# Reading a nanobody interface, mutation by mutation

The surface in question combines helices, strands and loops, with greasy side chains set among charged ones. It belongs to a DUF493 domain-containing protein from Campylobacterales, and the binder covering it is a 119-residue nanobody.

Target: MVDLNKEKLKLDYPCSWVYKIVILQDDNAKKIVKDVLGGRTHTLKASKTSKKGKFASFNIDLIVHNDEDRTYLYEILGKHSQIKMVL

Starting binder: QVKLQESGGGLVQPGGSLRLSCASSVPVSRFKTNGWYRQAPGKQRELVAGINDGGFTLYADSVKGRFTISRDDAKNTVFLQMNSLTTEDTAVYYCNAILLGSRYLGRYWGQGTQVTVSS

The predicted pose of the binder on its target:
Amino acid sequence: MVDLNKEKLKLDYPCSWVYKIVILQDDNAKKIVKDVLGGRTHTLKASKTSKKGKFASFNIDLIVHNDEDRTYLYEILGKHSQIKMVL
Amino acid sequence: QVKLQESGGGLVQPGGSLRLSCASSVPVSRFKTNGWYRQAPGKQRELVAGINDGGFTLYADSVKGRFTISRDDAKNTVFLQMNSLTTEDTAVYYCNAILLGSRYLGRYWGQGTQVTVSS
């Protein structure tokens, strides 16, 4: 049995972490992510499941430095009015 | 401690239905996002369905129209109704939750439940 929650117990920082967000299809993902992250280095890629309906999803890959940094990024992404869902 | 436990998996014939449940040790109303993921042997784990605290839902293209995610605050449970199952749906299904404002990972997983679609 694999313990999928082991990630919350210990990560070897700094490390790469991927956030997935859902926005309206016509909204500008690059602009939205810049609003949240400012000058922080990251990679932004569209997710392949985005062609149905009004929404698109994107992966944001960046280096996180500790638990507080990683969880804060979830929080600020989740608070942005144009980000409909963080996965 | 947040704990998630899936149930409702099993063996079903193609065209059949299953309802998966994800029971939570804390009120589901505290979660910002809940999701169902699946992993078939030799494949990467993929998102199947997601739901946020405002009721917005998202589905993978492969399951759209056949699967329905829902939250029931009164039952403290997240559900995945799976209809018109095919052999391509065979996988271990995991429920997932995100709790904002946590000093920990903020992301929690169940242990998984096997779904097997076979003639």

Nothing here is measured in a lab: both structures and outcomes are computed. Numbering runs sequentially along each chain, without an antibody scheme. Mutations are always in the binder, and the residues they contact are the target's. Each mutant is built on and compared with the incumbent, the best design so far, and is discarded unless it takes that place.

## 1. I51P/Y108S

Ile51 in CDR2 grazes the target's Met85, and Tyr108 in CDR3 grazes Asn5. Does this mutant enhance binding?

Prediction: No, it reduces binding. No reliable pose emerges. Neither residue offers much contact, so proline may instead distort the backbone, though the serine could also contribute.

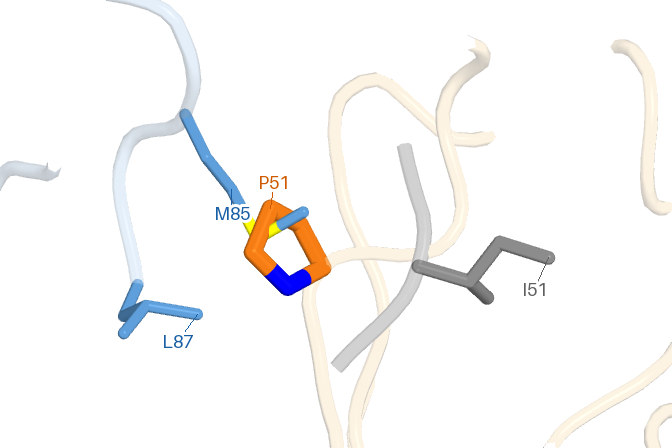
I51P overlaid on the earlier pose near Met85 and Leu87, with the old side chain gray, the new one orange and target residues blue. The close-ups each come from a single predicted structure, whose polar contacts are dashed; some don't hold up in repeat predictions, and the text doesn't count them.

## 2. N52Y/F56W

In CDR2, Asn52 hydrogen-bonds to the target's Lys84 backbone, while Phe56 rests against Phe55, Lys84 and Met85. Is affinity enhanced over the incumbent?

Prediction: No, diminished. The binder's placement becomes uncertain. Two enlarged side chains may crowd this stretch of strand.

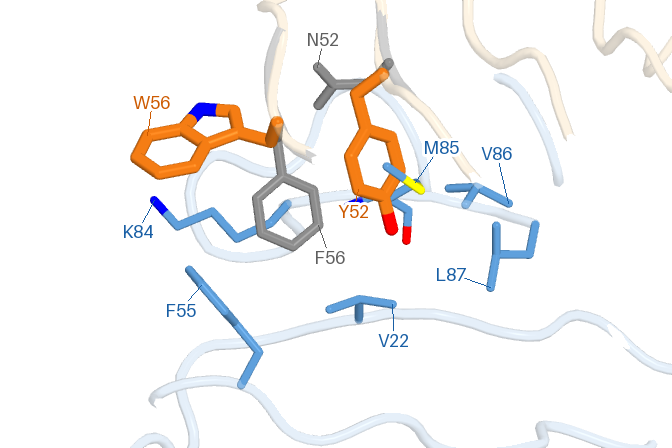
N52Y/F56W overlaid on the earlier pose near Phe55, Lys84 and Met85.

## 3. L58E/R103L

Leu58 in CDR2 lies against the target's Val22, and Arg103 in CDR3 forms a salt bridge with Glu68. Do these mutations help or harm binding?

Prediction: They harm it, leaving no dependable pose. Placing a charge beside valine and removing an ion pair could each be costly.

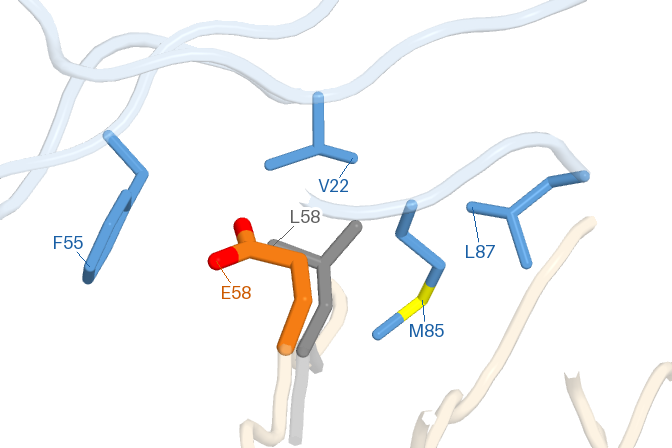
L58E beside Val22 and Phe55.

## 4. N52I/L105Y

Asn52 bonds to the target's Lys84 backbone, and Leu105 in CDR3 contacts Lys8, Trp17 and Arg70. Is binding unchanged?

Prediction: No, it goes down. The complex cannot be placed confidently. Isoleucine's side chain cannot hydrogen-bond, and tyrosine may fit poorly.

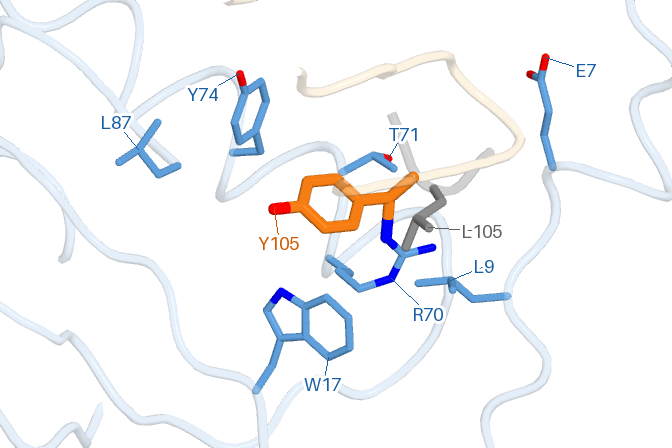
L105Y near Trp17, Arg70 and Tyr74.

## 5. N52W

Here Asn52, the partner of the target's Lys84 backbone, changes alone. Does tryptophan enhance binding?

Prediction: No, it reduces binding, and no convincing pose remains. This position alone is enough to do damage, perhaps because a small polar amide suits the exposed backbone better than a bulky ring.

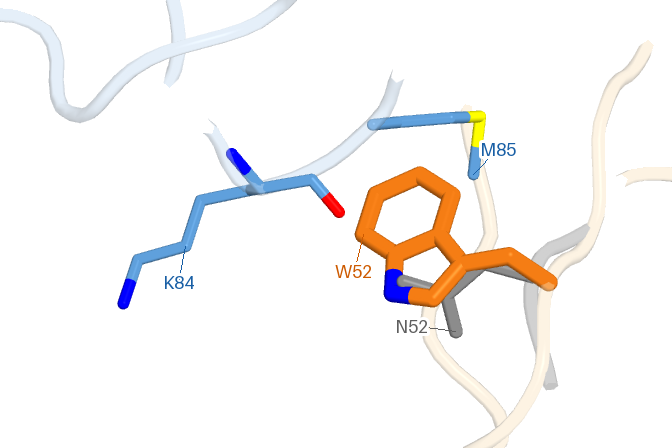
N52W overlaid on the earlier pose beside Lys84 and Met85.

## 6. Y104L/Y108F

In CDR3, Tyr104 brushes the target's Asp67, Arg70 and Thr71, and Tyr108 brushes Asn5. Is affinity enhanced?

Prediction: No, comparable. Leu104 makes no lasting contact, and Phe108 only skims Asn5 and Lys8. Neither tyrosine seems essential, so the starting design stays.

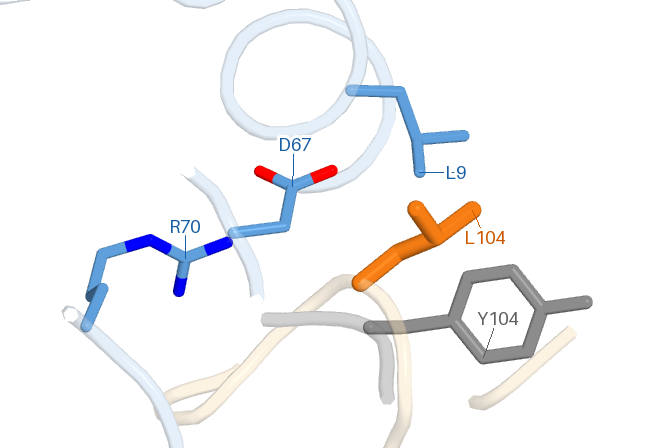
Y104L near Leu9, Asp67 and Arg70.

## 7. T33V/L100I

Thr33 in CDR1 contacts the target's Met85 and hydrogen-bonds to the Val86 backbone. Leu100 in CDR3 leans on Tyr74 and Glu75. Does the pair help or harm binding?

Prediction: It helps greatly, and this mutant becomes the incumbent. Val33 keeps Met85 without the hydrogen bond, while Ile100 meets Thr71 and Tyr74. Compact, branched hydrocarbons may suit these surfaces, but the credit cannot be divided between them.

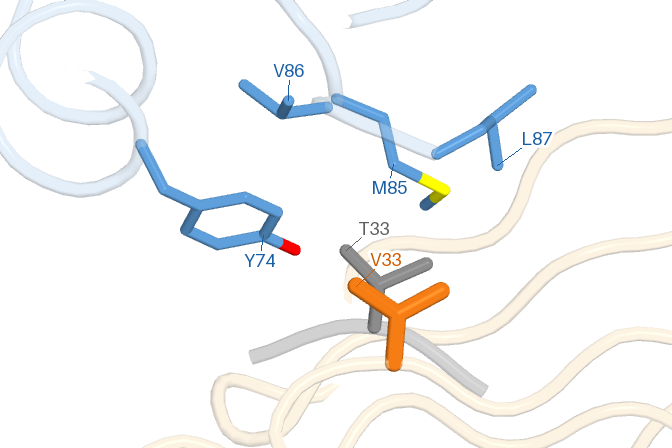
T33V among Tyr74, Met85, Val86 and Leu87.

## 8. G106R

Gly106 in CDR3 has no consistent contact with the target. Does arginine leave binding unchanged?

Prediction: No, binding goes up, and G106R is carried forward. Arg106 merely grazes Glu7 and Leu9. Elsewhere, the binder's Arg45 and Tyr94 regain contact with Leu4, and its Lys64 is no longer close to the like-charged Lys54. The benefit may therefore be indirect.

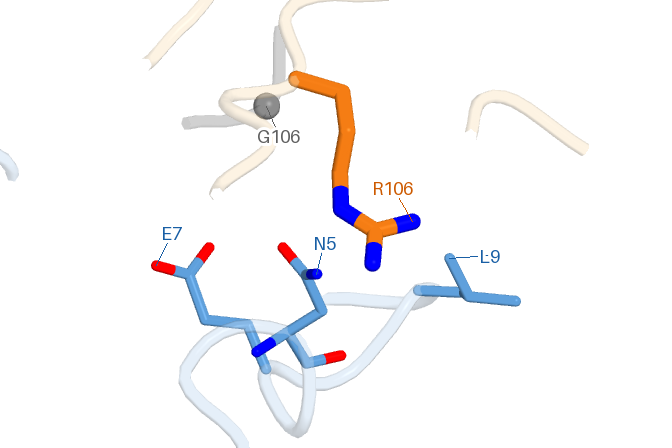
G106R near Asn5, Glu7 and Leu9.

## 9. N52S/I98L

Asn52 holds the target's Lys84 backbone, and Ile98 in CDR3 touches both Tyr74 and Leu87. Does this mutant enhance binding?

Prediction: No, it reduces binding sharply, with no trustworthy pose. Serine may be too short to reach the backbone, and leucine branches differently from isoleucine.

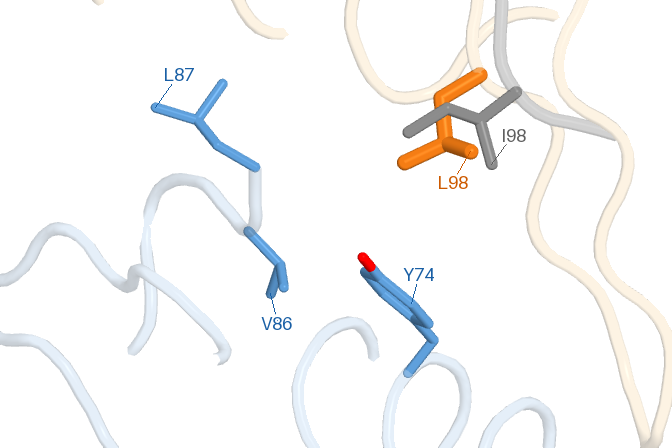
I98L near Tyr74, Val86 and Leu87.

## 10. Y104F/L105S

Tyr104 skims the target's Thr71. Leu105 now sits against Arg70 and Tyr74, with its backbone bonded to Arg70. Is affinity enhanced?

Prediction: No, greatly diminished. The pose shifts: Phe104 meets Glu68 and Thr71, Ser105 keeps only Tyr74, and Phe56 lets go of Met85. Shrinking the leucine may remove an anchor on the helix.

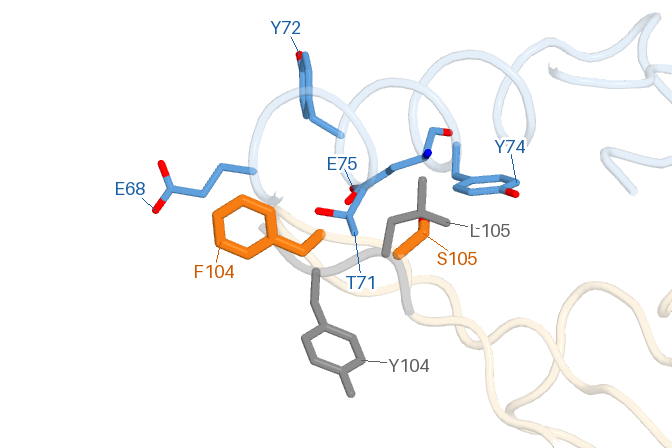
Y104F/L105S near Glu68, Thr71 and Tyr74, with the old binder overlaid on the new pose.

## 11. G101A/Y104S

Gly101 in CDR3 lightly touches the target's Thr71 and Glu75, and Tyr104 grazes Thr71. Do these mutations help or harm binding?

Prediction: They help, and both join the incumbent. Ser104 hydrogen-bonds to Asp67, and Leu105 gains packing and a backbone bond with Thr71, although Arg103 loses its packing on Glu68. Ala101 has no stable contact but could stiffen the loop. Either mutation may be responsible.

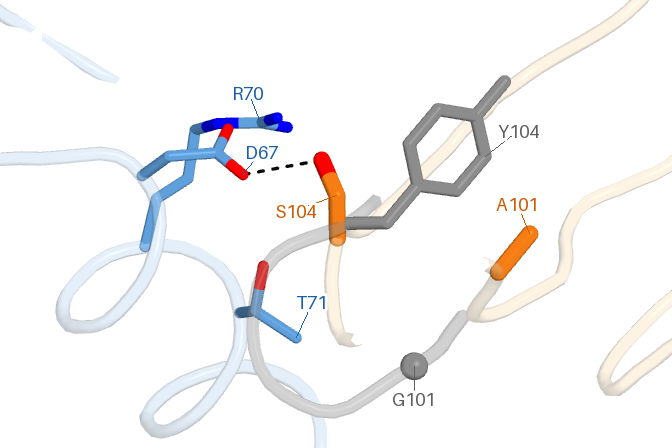
G101A/Y104S near Asp67, Arg70 and Thr71.

## 12. G50E/Y108F

Gly50 in CDR2 just reaches the target's Met85, and Tyr108 just reaches Asn5. Is binding unchanged?

Prediction: No, it drops steeply, and no clear pose survives. Y108F was tolerated in mutant 6, so suspicion falls on the glutamate, which brings bulk and charge to a greasy patch.

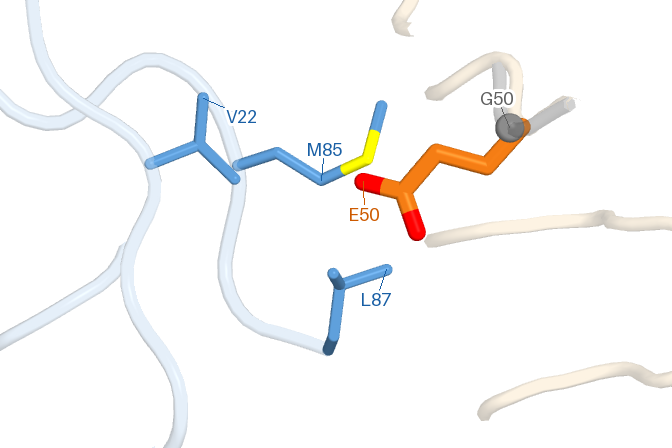
G50E overlaid on the earlier pose near Val22, Met85 and Leu87.

## 13. N52S/F56L

Asn52 bonds to the target's Lys84 backbone, while Phe56 covers Phe55, Lys84 and Met85. Does this mutant enhance binding?

Prediction: No, it reduces binding heavily. Ser52 only brushes Met85, Leu56 misses Phe55, and the framework's Leu47 leaves Leu87. Losing both the hydrogen bond and the aromatic pairing probably loosens CDR2.

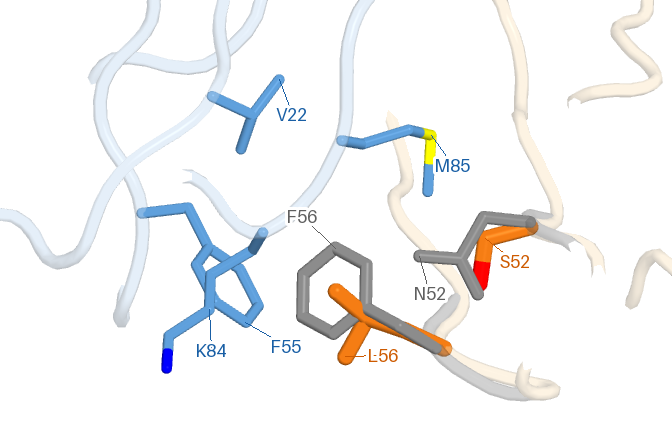
N52S/F56L beside Phe55, Lys84 and Met85.

## 14. V33M/N52S

Val33 rests on the target's Met85, and Asn52 bonds to the neighboring Lys84 backbone. Is affinity enhanced?

Prediction: No, diminished. Met33 reaches Leu87 as well as Met85, but Ile98 loses Leu87 and Ser52 makes no hydrogen bond. The methionine may simply displace an existing contact.

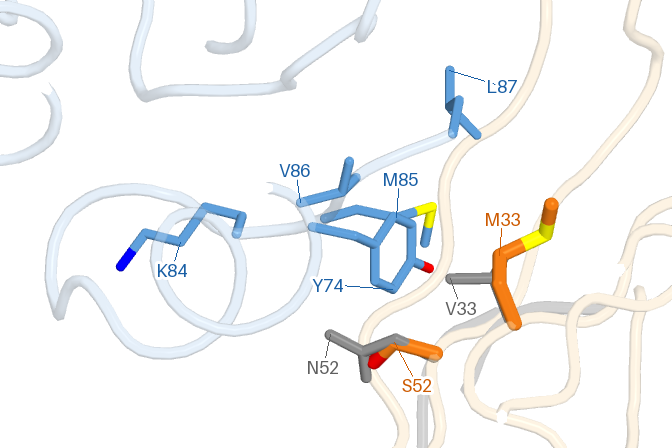
V33M/N52S near Lys84, Met85 and Leu87.

## 15. L58K/L105F

Leu58 contacts the target's Val22 and Phe55. Leu105 lies on Thr71 and Tyr74, with backbone bonds to Arg70 and Thr71. Does the pair help or harm binding?

Prediction: It harms binding badly. Lys58 keeps both partners and Phe105 adds packing with Trp17 and Arg70, while the bond from Ser104 to Asp67 disappears. The contacts explain little of so large a fall, though lysine may be unwelcome on a nonpolar surface.

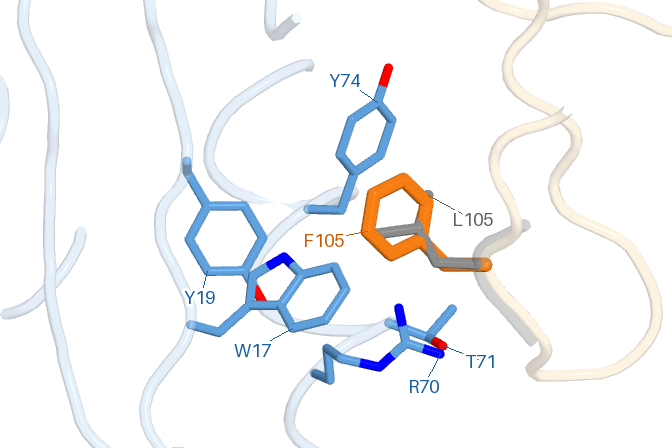
L105F among Trp17, Arg70, Thr71 and Tyr74.

## 16. G50T/L105W

Gly50 skims the target's Met85, and Leu105 grips the helix at Arg70, Thr71 and Tyr74. Is binding unchanged?

Prediction: No, it goes far down. Thr50 packs against Met85 and Leu87, and Trp105 reaches Trp17, but Leu47 loses Leu87 and Lys32 loses Tyr74. The added bulk may push neighbors out of place.

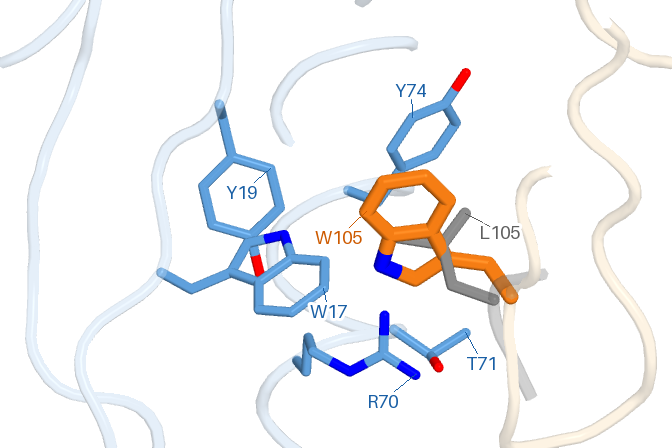
L105W among Trp17, Arg70, Thr71 and Tyr74.

## 17. N52W/L105S

Asn52 bonds to the target's Lys84 backbone, and Leu105 nestles against Thr71 and Tyr74. Does this mutant enhance binding?

Prediction: No, it reduces binding severely, and the pose is unresolved. N52W is already unfavorable alone in mutant 5, and serine probably sacrifices helix packing too.

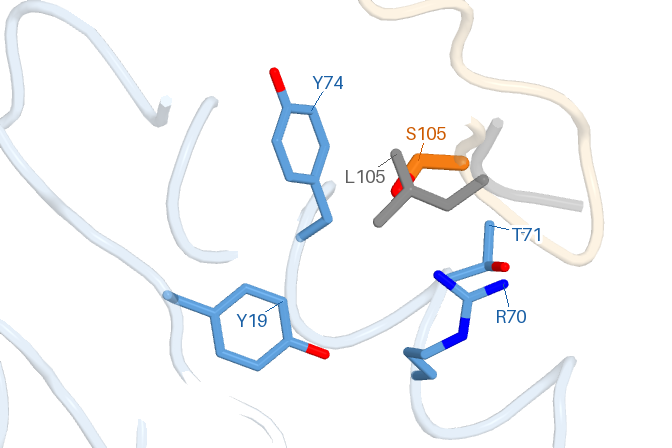
L105S overlaid on the earlier pose near Arg70, Thr71 and Tyr74.

## 18. N52T/F56Y

Asn52 hydrogen-bonds to the target's Lys84 backbone, and Phe56 spans Phe55, Lys84 and Met85. Is affinity enhanced?

Prediction: No, diminished. Thr52 trades the hydrogen bond for packing on Met85, and Tyr56 retains only Lys84. Even conservative changes seem to disturb this fit.

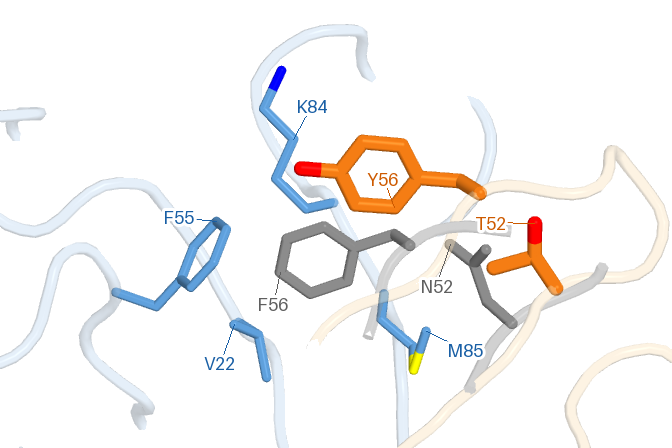
N52T/F56Y beside Phe55, Lys84 and Met85.

## What this target wants

The best design is mutant 11, which carries T33V/L100I/G101A/Y104S/G106R. It has a confidently modelled interface and is predicted to bind far better than the start.

Final binder: QVKLQESGGGLVQPGGSLRLSCASSVPVSRFKVNGWYRQAPGKQRELVAGINDGGFTLYADSVKGRFTISRDDAKNTVFLQMNSLTTEDTAVYYCNAILIASRSLRRYWGQGTQVTVSS

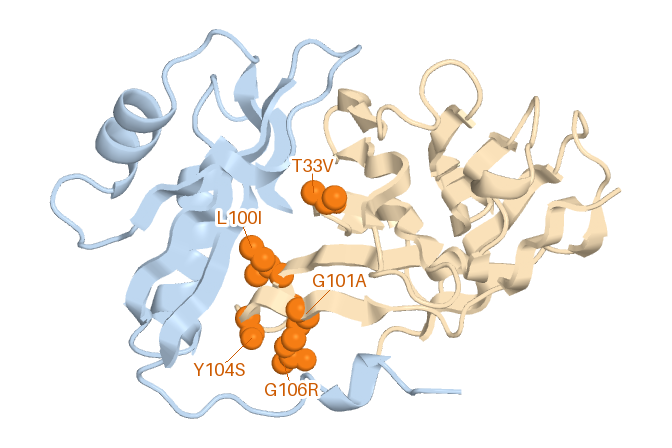
The whole final complex, with the target pale blue, the binder pale orange and side chains that differ from the start as orange spheres.

On the target's strands, the predictions favor a close nonpolar fit: the binder's Val33 on Met85, Leu47 and Ile98 on Leu87, and Phe56 and Leu58 around Phe55. They also favor Asn52 bonded to the Lys84 backbone. Every mutant replacing that asparagine fares worse, although only one changes it alone.

On the target's helix, they favor medium aliphatic side chains, Ile100 and Leu105, against Thr71, with a small polar Ser104 facing Asp67. Ala101 and Arg106 accompany gains while making little contact. The binder's Arg45, Tyr94 and Trp109 cover the target's Leu4, but are never varied.

The predictions discourage proline at binder position 51, larger residues at 50, charges at 58, and aromatics or serine at 105. These warnings all come from paired mutations, so each is tentative. A larger side chain that touches more of the target does not necessarily improve predicted binding.